Antibody side chains at a bacterial thioesterase-like domain

The starting design is an antibody Fv of 225 residues with no reliably predicted way of sitting on its target, a bacterial fluoroacetyl-CoA-specific thioesterase-like domain-containing protein. All structures and binding effects here are computed, so experiments might tell a different story.

Target sequence: MEKPTEYTLTWEVTDEMTAKRIGSAGSKILSTPNMVALMEGAALELAKAYLDEGMTTVGAEIHCRHLAPTPVGMKVSATARLRSIERRKMWFDLEVFDEKGKCGEGSHLRIMVTPKGIQDKAGQ

Starting design: VH: QITLKESGPTLVKPTQTLTLTCTVSGFSGKVQEDHWIRQPPGKALEWLGVILAIGITNYNAAFMSRLTITKDNSKNQVVLTMNNMDPVDTATYYCARYVFGPEDEHYWGQGTLVTVSS VL: DIQMTQSPSSLSASVGDRVTITCKASQDVLDELAWYQQKPGKAPKLLIYDATTRATGVPDRFSGSGYGTDFTFTISSLQPEDIATYFCQQEHSTPYTFGQGTKLEIK

Predicted structure:
Amino acid sequence: MEKPTEYTLTWEVTDEMTAKRIGSAGSKILSTPNMVALMEGAALELAKAYLDEGMTTVGAEIHCRHLAPTPVGMKVSATARLRSIERRKMWFDLEVFDEKGKCGEGSHLRIMVTPKGIQDKAGQ
Amino acid sequence: QITLKESGPTLVKPTQTLTLTCTVSGFSGKVQEDHWIRQPPGKALEWLGVILAIGITNYNAAFMSRLTITKDNSKNQVVLTMNNMDPVDTATYYCARYVFGPEDEHYWGQGTLVTVSS
Amino acid sequence: DIQMTQSPSSLSASVGDRVTITCKASQDVLDELAWYQQKPGKAPKLLIYDATTRATGVPDRFSGSGYGTDFTFTISSLQPEDIATYFCQQEHSTPYTFGQGTKLEIK
């Protein structure tokens, strides 16, 4: 139990993080893609505690339920909790809270890889 | 350099409980999991179970009711306990450590033959 | 449980020959398939993991291919020290089942 099993990443919602494409209603609230980015960021940081030198993780799966809107200027936090590590697969449970309460939840799969291995697959 | 060695009884009577200890020398700090596998004489390898990096265990359902895998980090030991042994459980028992770094590494013990008979 | 079926069960070949062994999974295992070499009285030695990746220190005459349910293991030029039994193992879902093995002999 020496390694952390949870990590929380907090943002303040900015104009760049909103759903501007869907019109003025969307321009005032955190977009779902940016909630997903916050969730993945929390899991990515937690995963680092488990990586050997020269490794990283890549996202393979993410499920997000966007439960409530978060307005620009409000703080929003994603907490990643390590559910399991099996082989190179790391599963995470995710919860998202803003200053009003729970606004998101989901699950996430990250795969341990080397940066060189990713580049080789991409057809270098 | 990781080495593994299985230790415990080589002869067990039917209905008794088998306890095997896998002692691991070396440490990597990497993500790792510890498996128990057996091989009945002249037969294929049979996967028994694993203890994962964060202590979760997964067992082969065929053995789950009588199988326990535990880990003692202070002694760097992985312990297999198998209840109610039967002559069909006669096999060479291996522990193996799978290490997940830049490349996957598998380290196997030399194995220990456990004979179950009266 | 995912069943792993190897072919052939035994094989006799000459030094220098190309040897091919196949492994078929009863369900999709993606690329999560390993190949092992086992000599009499010894523990298995990992040769290939993730279907195609050679383990550290394994000679490049050993290779693997396949995805999904059908997998192939190849020795490009058989050497005398390659006499052994070869096993596949799926590492996709528990229990991580092994094939029955292929006994390789030199003519």
């Amino acid at each position: 139990m020496e390694k952390p099993t949870e990590y929380t990443l907090t943002w303040e919602v900015t104009d760049e993080m909103t759903a501007k494409r869907i019109g003025s209603a969307g321009s005032k609230i955190l977009s779902t893609p940016n909630m997903v980015a916050l969730m993945e960021g929390a899991a990515l940081e937690l995963a680092k505690a488990y990586l050997d030198e020269g490794m990283t993780t890549v996202g393979a799966e993410i499920h997000c339920r966007h439960l409530a809107p978060t307005p620009v200027g409000m703080k929003v936090s994603a907490t990643a909790r390590l559910r399991s590590i099996e082989r190179r697969k790391m599963w995470f449970d995710l919860e998202v809270f803003d200053e009003k309460g729970k606004c998101g939840e989901g699950s996430h799969l990250r795969i341990m890889v080397t940066p060189k291995g990713i580049q080789d697959k991409a057809g270098q | 350099q990781i080495t593994l060695k299985e230790s415990g009884p080589t002869l067990v009577k039917p209905t008794q409980t088998l306890t095997l200890t896998c002692t691991v020398s070396g440490f990597s700090g990497k993500v790792q999991e510890d498996h128990w596998i057996r091989q009945p004489p002249g037969k294929a390898l049979e996967w028994l179970g694993v203890i994962l990096a964060i202590g979760i265990t997964n067992y082969n359902a065929a053995f789950m009711s009588r199988l326990t895998i535990t880990k003692d980090n202070s002694k760097n030991q992985v312990v297999l306990t198998m209840n109610n042994m039967d002559p069909v459980d006669t096999a060479t028992y291996y522990c193996a450590r799978y290490v997940f770094g830049p490349e996957d590494e598998h380290y196997w013990g030399q194995g220990t033959l456990v004979t179950v008979s009266s | 449980d995912i069943q792993m079926t190897q072919s052939p069960s035994s094989l006799s070949a000459s030094v220098g020959d190309r040897v091919t062994i196949t492994c078929k999974a009863s369900q999709d295992v993606l690329d999560e398939l390993a190949w092992y070499q086992q000599k009499p009285g010894k523990a298995p030695k990992l040769l290939i993991y993730d279907a195609t990746t050679r383990a550290t220190g394994v000679p490049d005459r050993f290779s693997g291919s396949g995805y999904g349910t059908d997998f192939t293991f190849t020795i490009s030029s058989l050497q005398p020290e390659d006499i052994a039994t070869y096993f596949c193992q799926q590492e996709h879902s528990t229990p991580y089942t092994f094939g029955q093995g292929t006994k390789l002999e030199i003519k």

Numbering runs sequentially along each chain. Each variant is made from the baseline, the best design so far, and compared with it.

What does reversing a charge in CDR-H1 do, with heavy-chain E33R? Predicted affinity falls. Neither the glutamate nor the arginine version has a dependable position on the target, so contacts cannot tell us why.

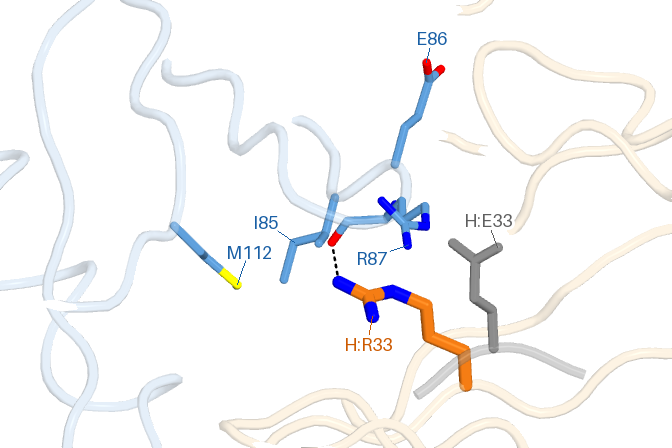
Heavy-chain E33R, with the old side chain in gray, the new one in orange, and target Ile85, Glu86, Arg87 and Met112 in blue. Each close-up shows one of several predicted models, with close polar atoms joined by dashes; the text goes by what most predictions agree on, which may be fewer bonds.

How about heavy-chain D104L, which trades an acid in CDR-H3 for a hydrophobic side chain? It is disfavored by the calculation. The binding geometry remains uncertain, and the aspartate stays.

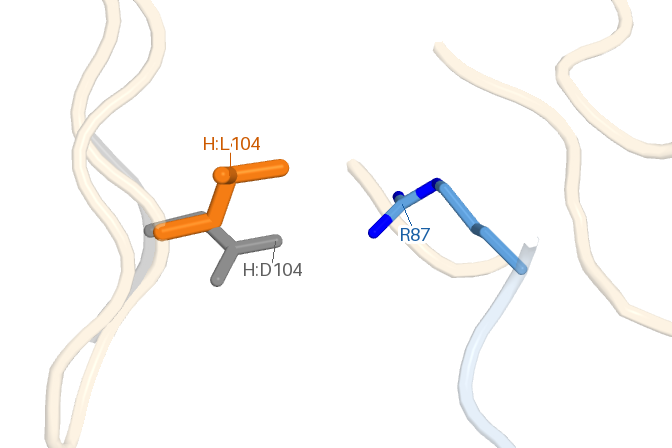
Heavy-chain D104L with target Arg87, the old binder overlaid on the new pose.

What if light-chain E32S puts a small, neutral serine in CDR-L1? The edit is predicted to be deleterious. With no settled pose before or after, no particular interaction can be blamed.

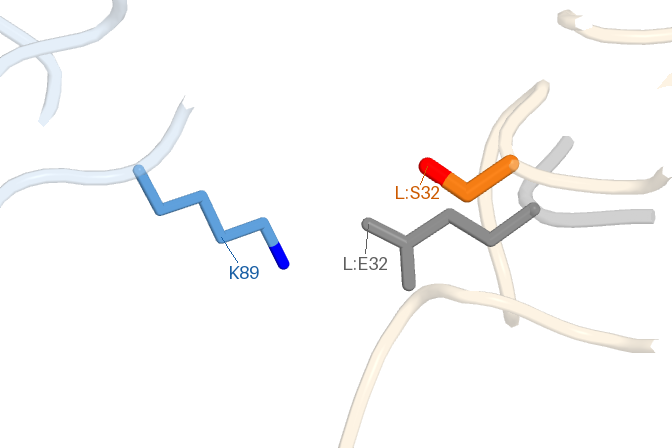
Light-chain E32S with target Lys89.

Can an acid replace an aromatic ring in CDR-H3, as in heavy-chain F100E? Predicted affinity falls. Glutamate offers less nonpolar surface than phenylalanine, but the complex is too poorly defined to confirm that as the cause.

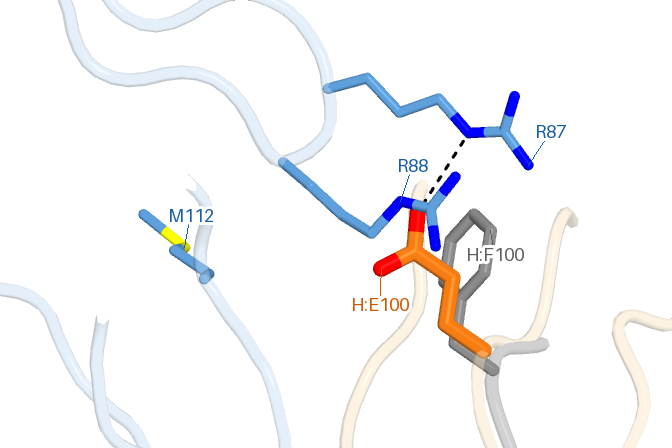
Heavy-chain F100E with target Arg87, Arg88 and Met112, the old binder overlaid on the new pose.

What comes of adding bulk to CDR-H1 through heavy-chain G29L? The calculation disfavors it. Glycine permits backbone shapes that leucine resists, which may matter here, although neither design is placed well enough to tell.

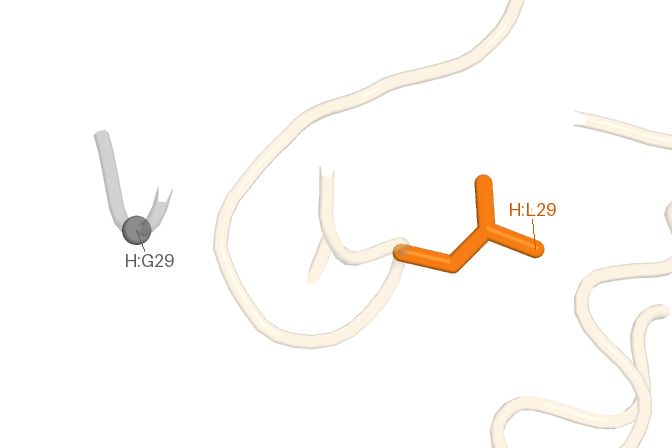
Heavy-chain G29L, the old binder overlaid on the new pose, with no target residue near enough to draw.

And light-chain Y96V, which shrinks a CDR-L3 side chain? This is predicted to be deleterious. A ring and a hydroxyl disappear, but their partners, if any, are unresolved. The starting design is still the baseline.

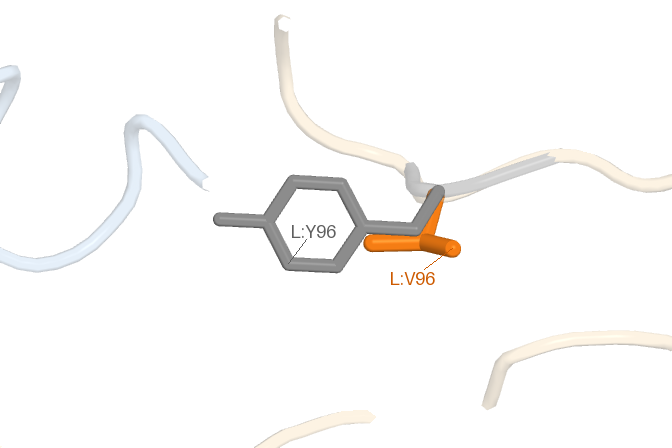
Light-chain Y96V, the old binder overlaid on the new pose, with no target residue in drawing range.

What happens when light-chain E91L swaps an acid for leucine in the same loop? The modelled interface improves greatly. The Fv now takes up a well-defined position, with light-chain Leu91 resting against target Arg87. An acid might seem the natural partner for arginine, but arginine also has a hydrocarbon stem and a flat face. Leucine can plausibly cover such surfaces without the cost of stripping water from a carboxylate. This variant becomes the baseline.

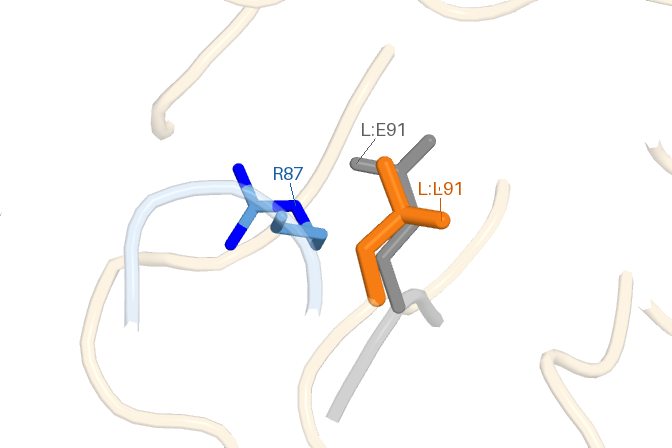
Light-chain E91L with target Arg87.

How does CDR-H3 respond to a long, positive side chain, introduced by heavy-chain G101R? Predicted affinity falls sharply. In the baseline, the backbone of heavy-chain Gly101 hydrogen-bonds to target Arg88; with arginine, the Fv can no longer be placed reliably. Crowding, charge repulsion or an altered loop shape could each be responsible. Glycine is kept.

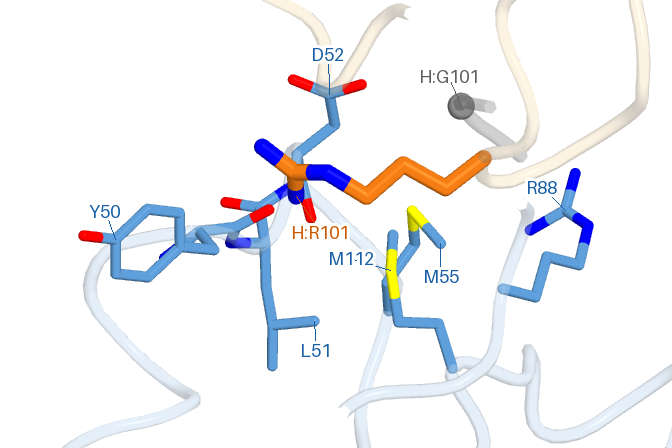
Heavy-chain G101R overlaid on the earlier pose, with target residues including Asp52, Met55 and Arg88.

Does merely moving a branch point matter, as heavy-chain I54L does in CDR-H2? The modelled interface improves. Isoleucine touches target Leu82 and Ser84, while leucine keeps both and also reaches Ile85, suggesting a better fit along this strand.

Other contacts rearrange too. Heavy-chain Lys30 gives up packing against target Lys3 and Tyr50 and a hydrogen bond to the target Leu51 backbone, and forms a salt bridge with target Asp52. Light-chain Tyr96 gains a hydrogen bond to target Glu86. The benefit may be spread across these changes, and the edit is carried forward.

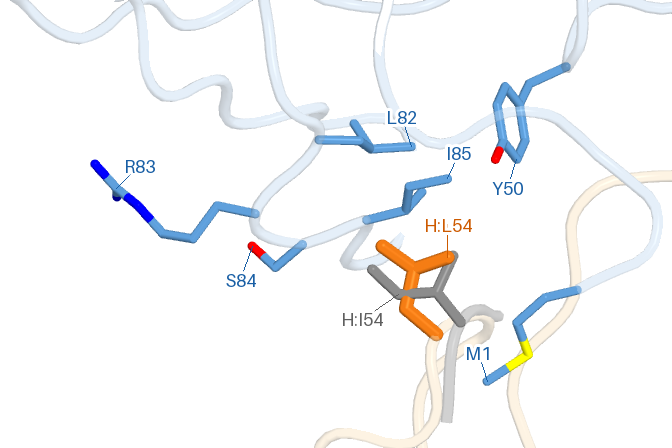
Heavy-chain I54L with target residues including Leu82, Arg83, Ser84 and Ile85.

What follows if heavy-chain P102E exchanges a rigid CDR-H3 residue for a flexible acid? The variant is disfavored by the calculation. Proline lies against target Asp52 and Met55, whereas glutamate makes a backbone hydrogen bond to Asp52. Heavy-chain Gly101 loses its bond to target Arg88, and light-chain Glu32 switches its salt bridge from target Lys89 to Arg87. Proline probably supplies both packing and a useful loop shape, and it stays.

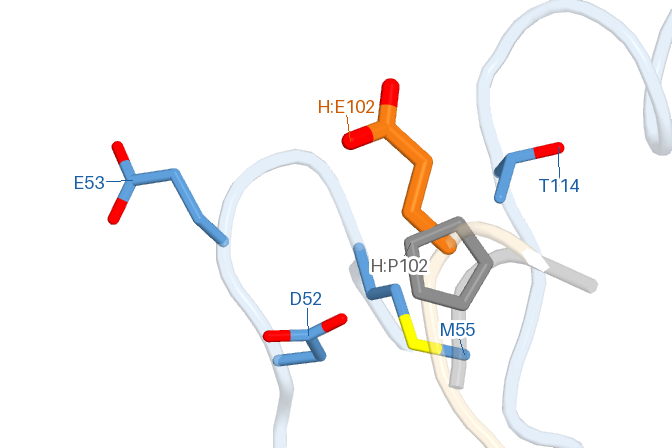
Heavy-chain P102E with target Asp52, Glu53, Met55 and Thr114.

How does an aliphatic side chain fare in CDR-L3 with light-chain Y96I? The modelled interface deteriorates severely. Tyrosine hydrogen-bonds to target Glu86, but isoleucine finds no consistent partner, and the Fv shifts. The heavy chain also loses the Lys30 salt bridge to target Asp52, the Val31 contact with target Tyr50 and the Gly101 bond to target Arg88. Together with the earlier valine result, this suggests that a shorter, branched hydrocarbon cannot replace tyrosine's ring and hydroxyl. The baseline is unchanged.

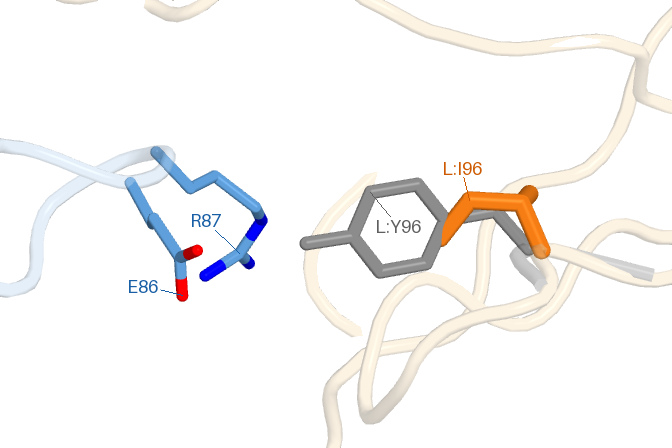
Light-chain Y96I with target Glu86 and Arg87.

What about heavy-chain F100D, which puts an acid beside two target arginines? Predicted affinity falls steeply. Phenylalanine lies against target Arg87 and Arg88, and with aspartate the complex loses its defined arrangement. Both acids tried here are disfavored, so a broad aromatic surface seems to count for more than an opposite charge. Phenylalanine remains.

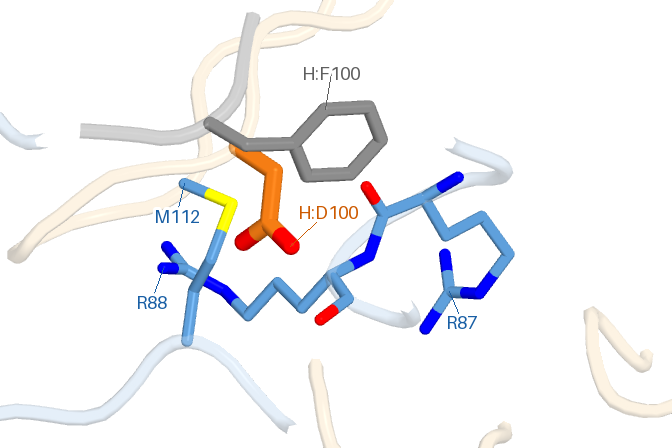
Heavy-chain F100D overlaid on the earlier pose, with target Arg87, Arg88 and Met112.

And what does aspartate do in CDR-H2, through heavy-chain I56D? It is predicted to be beneficial. Where isoleucine simply touches target Ser84, aspartate forms a hydrogen bond with it. A polar partner likely suits this small polar residue better than a hydrocarbon does. The edit joins the baseline.

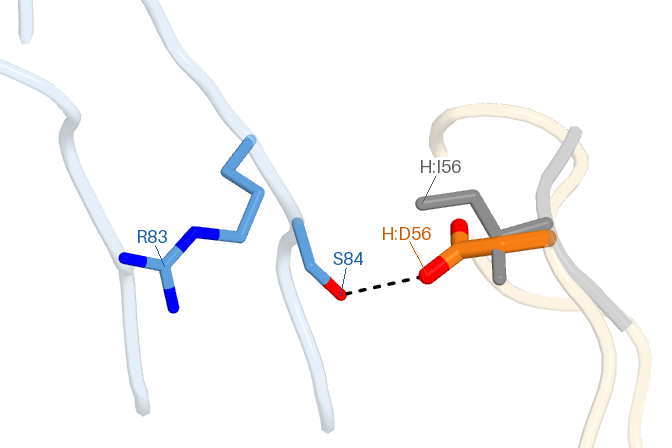
Heavy-chain I56D with target Arg83 and Ser84.

What is the effect of placing proline in CDR-H1 with heavy-chain K30P? The modelled interface deteriorates. Lysine both touches target Asp52 and forms a salt bridge with it. Proline nestles against target Tyr50, Leu51 and Asp52 but has no charge to offer. Hydrogen bonds from heavy-chain Asp56 to target Ser84 and from heavy-chain Asn58 to target Glu86 also vanish. The wider packing apparently fails to repay these polar losses, so lysine is retained.

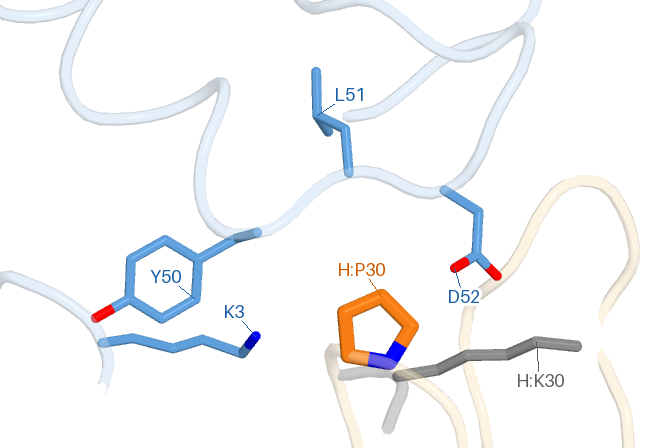
Heavy-chain K30P with target Lys3, Tyr50, Leu51 and Asp52.

The best design overall carries light-chain E91L with heavy-chain I54L and I56D. The calculation strongly favors it over the start and predicts its interface with confidence.

Final design: VH: QITLKESGPTLVKPTQTLTLTCTVSGFSGKVQEDHWIRQPPGKALEWLGVILALGDTNYNAAFMSRLTITKDNSKNQVVLTMNNMDPVDTATYYCARYVFGPEDEHYWGQGTLVTVSS VL: DIQMTQSPSSLSASVGDRVTITCKASQDVLDELAWYQQKPGKAPKLLIYDATTRATGVPDRFSGSGYGTDFTFTISSLQPEDIATYFCQQLHSTPYTFGQGTKLEIK

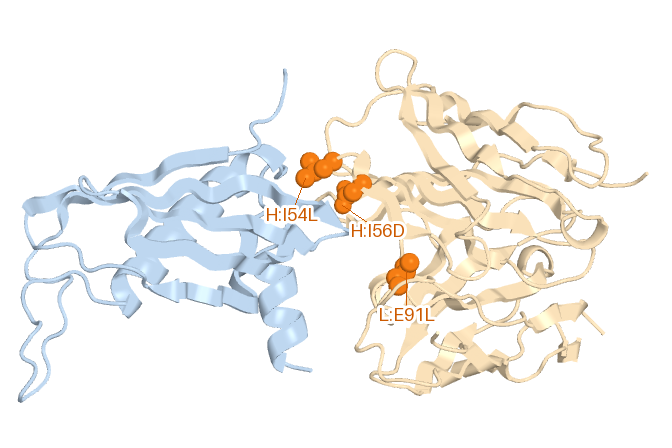
The whole final complex, with the target in pale blue, the binder in pale orange and side chains that differ from the start as orange spheres.

So what does this target want from a binder? Around target Arg87 and Arg88, the predictions favor nonpolar packing from light-chain Leu91 and heavy-chain Phe100. Polar contacts complete the patch: heavy-chain Glu33 bonds to the backbone of target Arg87, while heavy-chain Gly101 and Asp104 hold target Arg88 by a backbone hydrogen bond and a salt bridge, respectively.

Along the adjoining target strand, they favor leucine at heavy-chain 54 for packing, aspartate at heavy-chain 56 for target Ser84, and hydrogen-bond donors for target Glu86, namely light-chain Tyr96 and heavy-chain Asn58. Target Asp52 is best served, among the variants tried, by the positive charge of heavy-chain Lys30 and the compact ring of heavy-chain Pro102.

The predictions weigh most heavily against an acid at light-chain 91 or heavy-chain 100, arginine at heavy-chain 101, and a branched aliphatic residue at light-chain 96. A charged target residue, in these models, often calls for packing as much as for an opposite charge.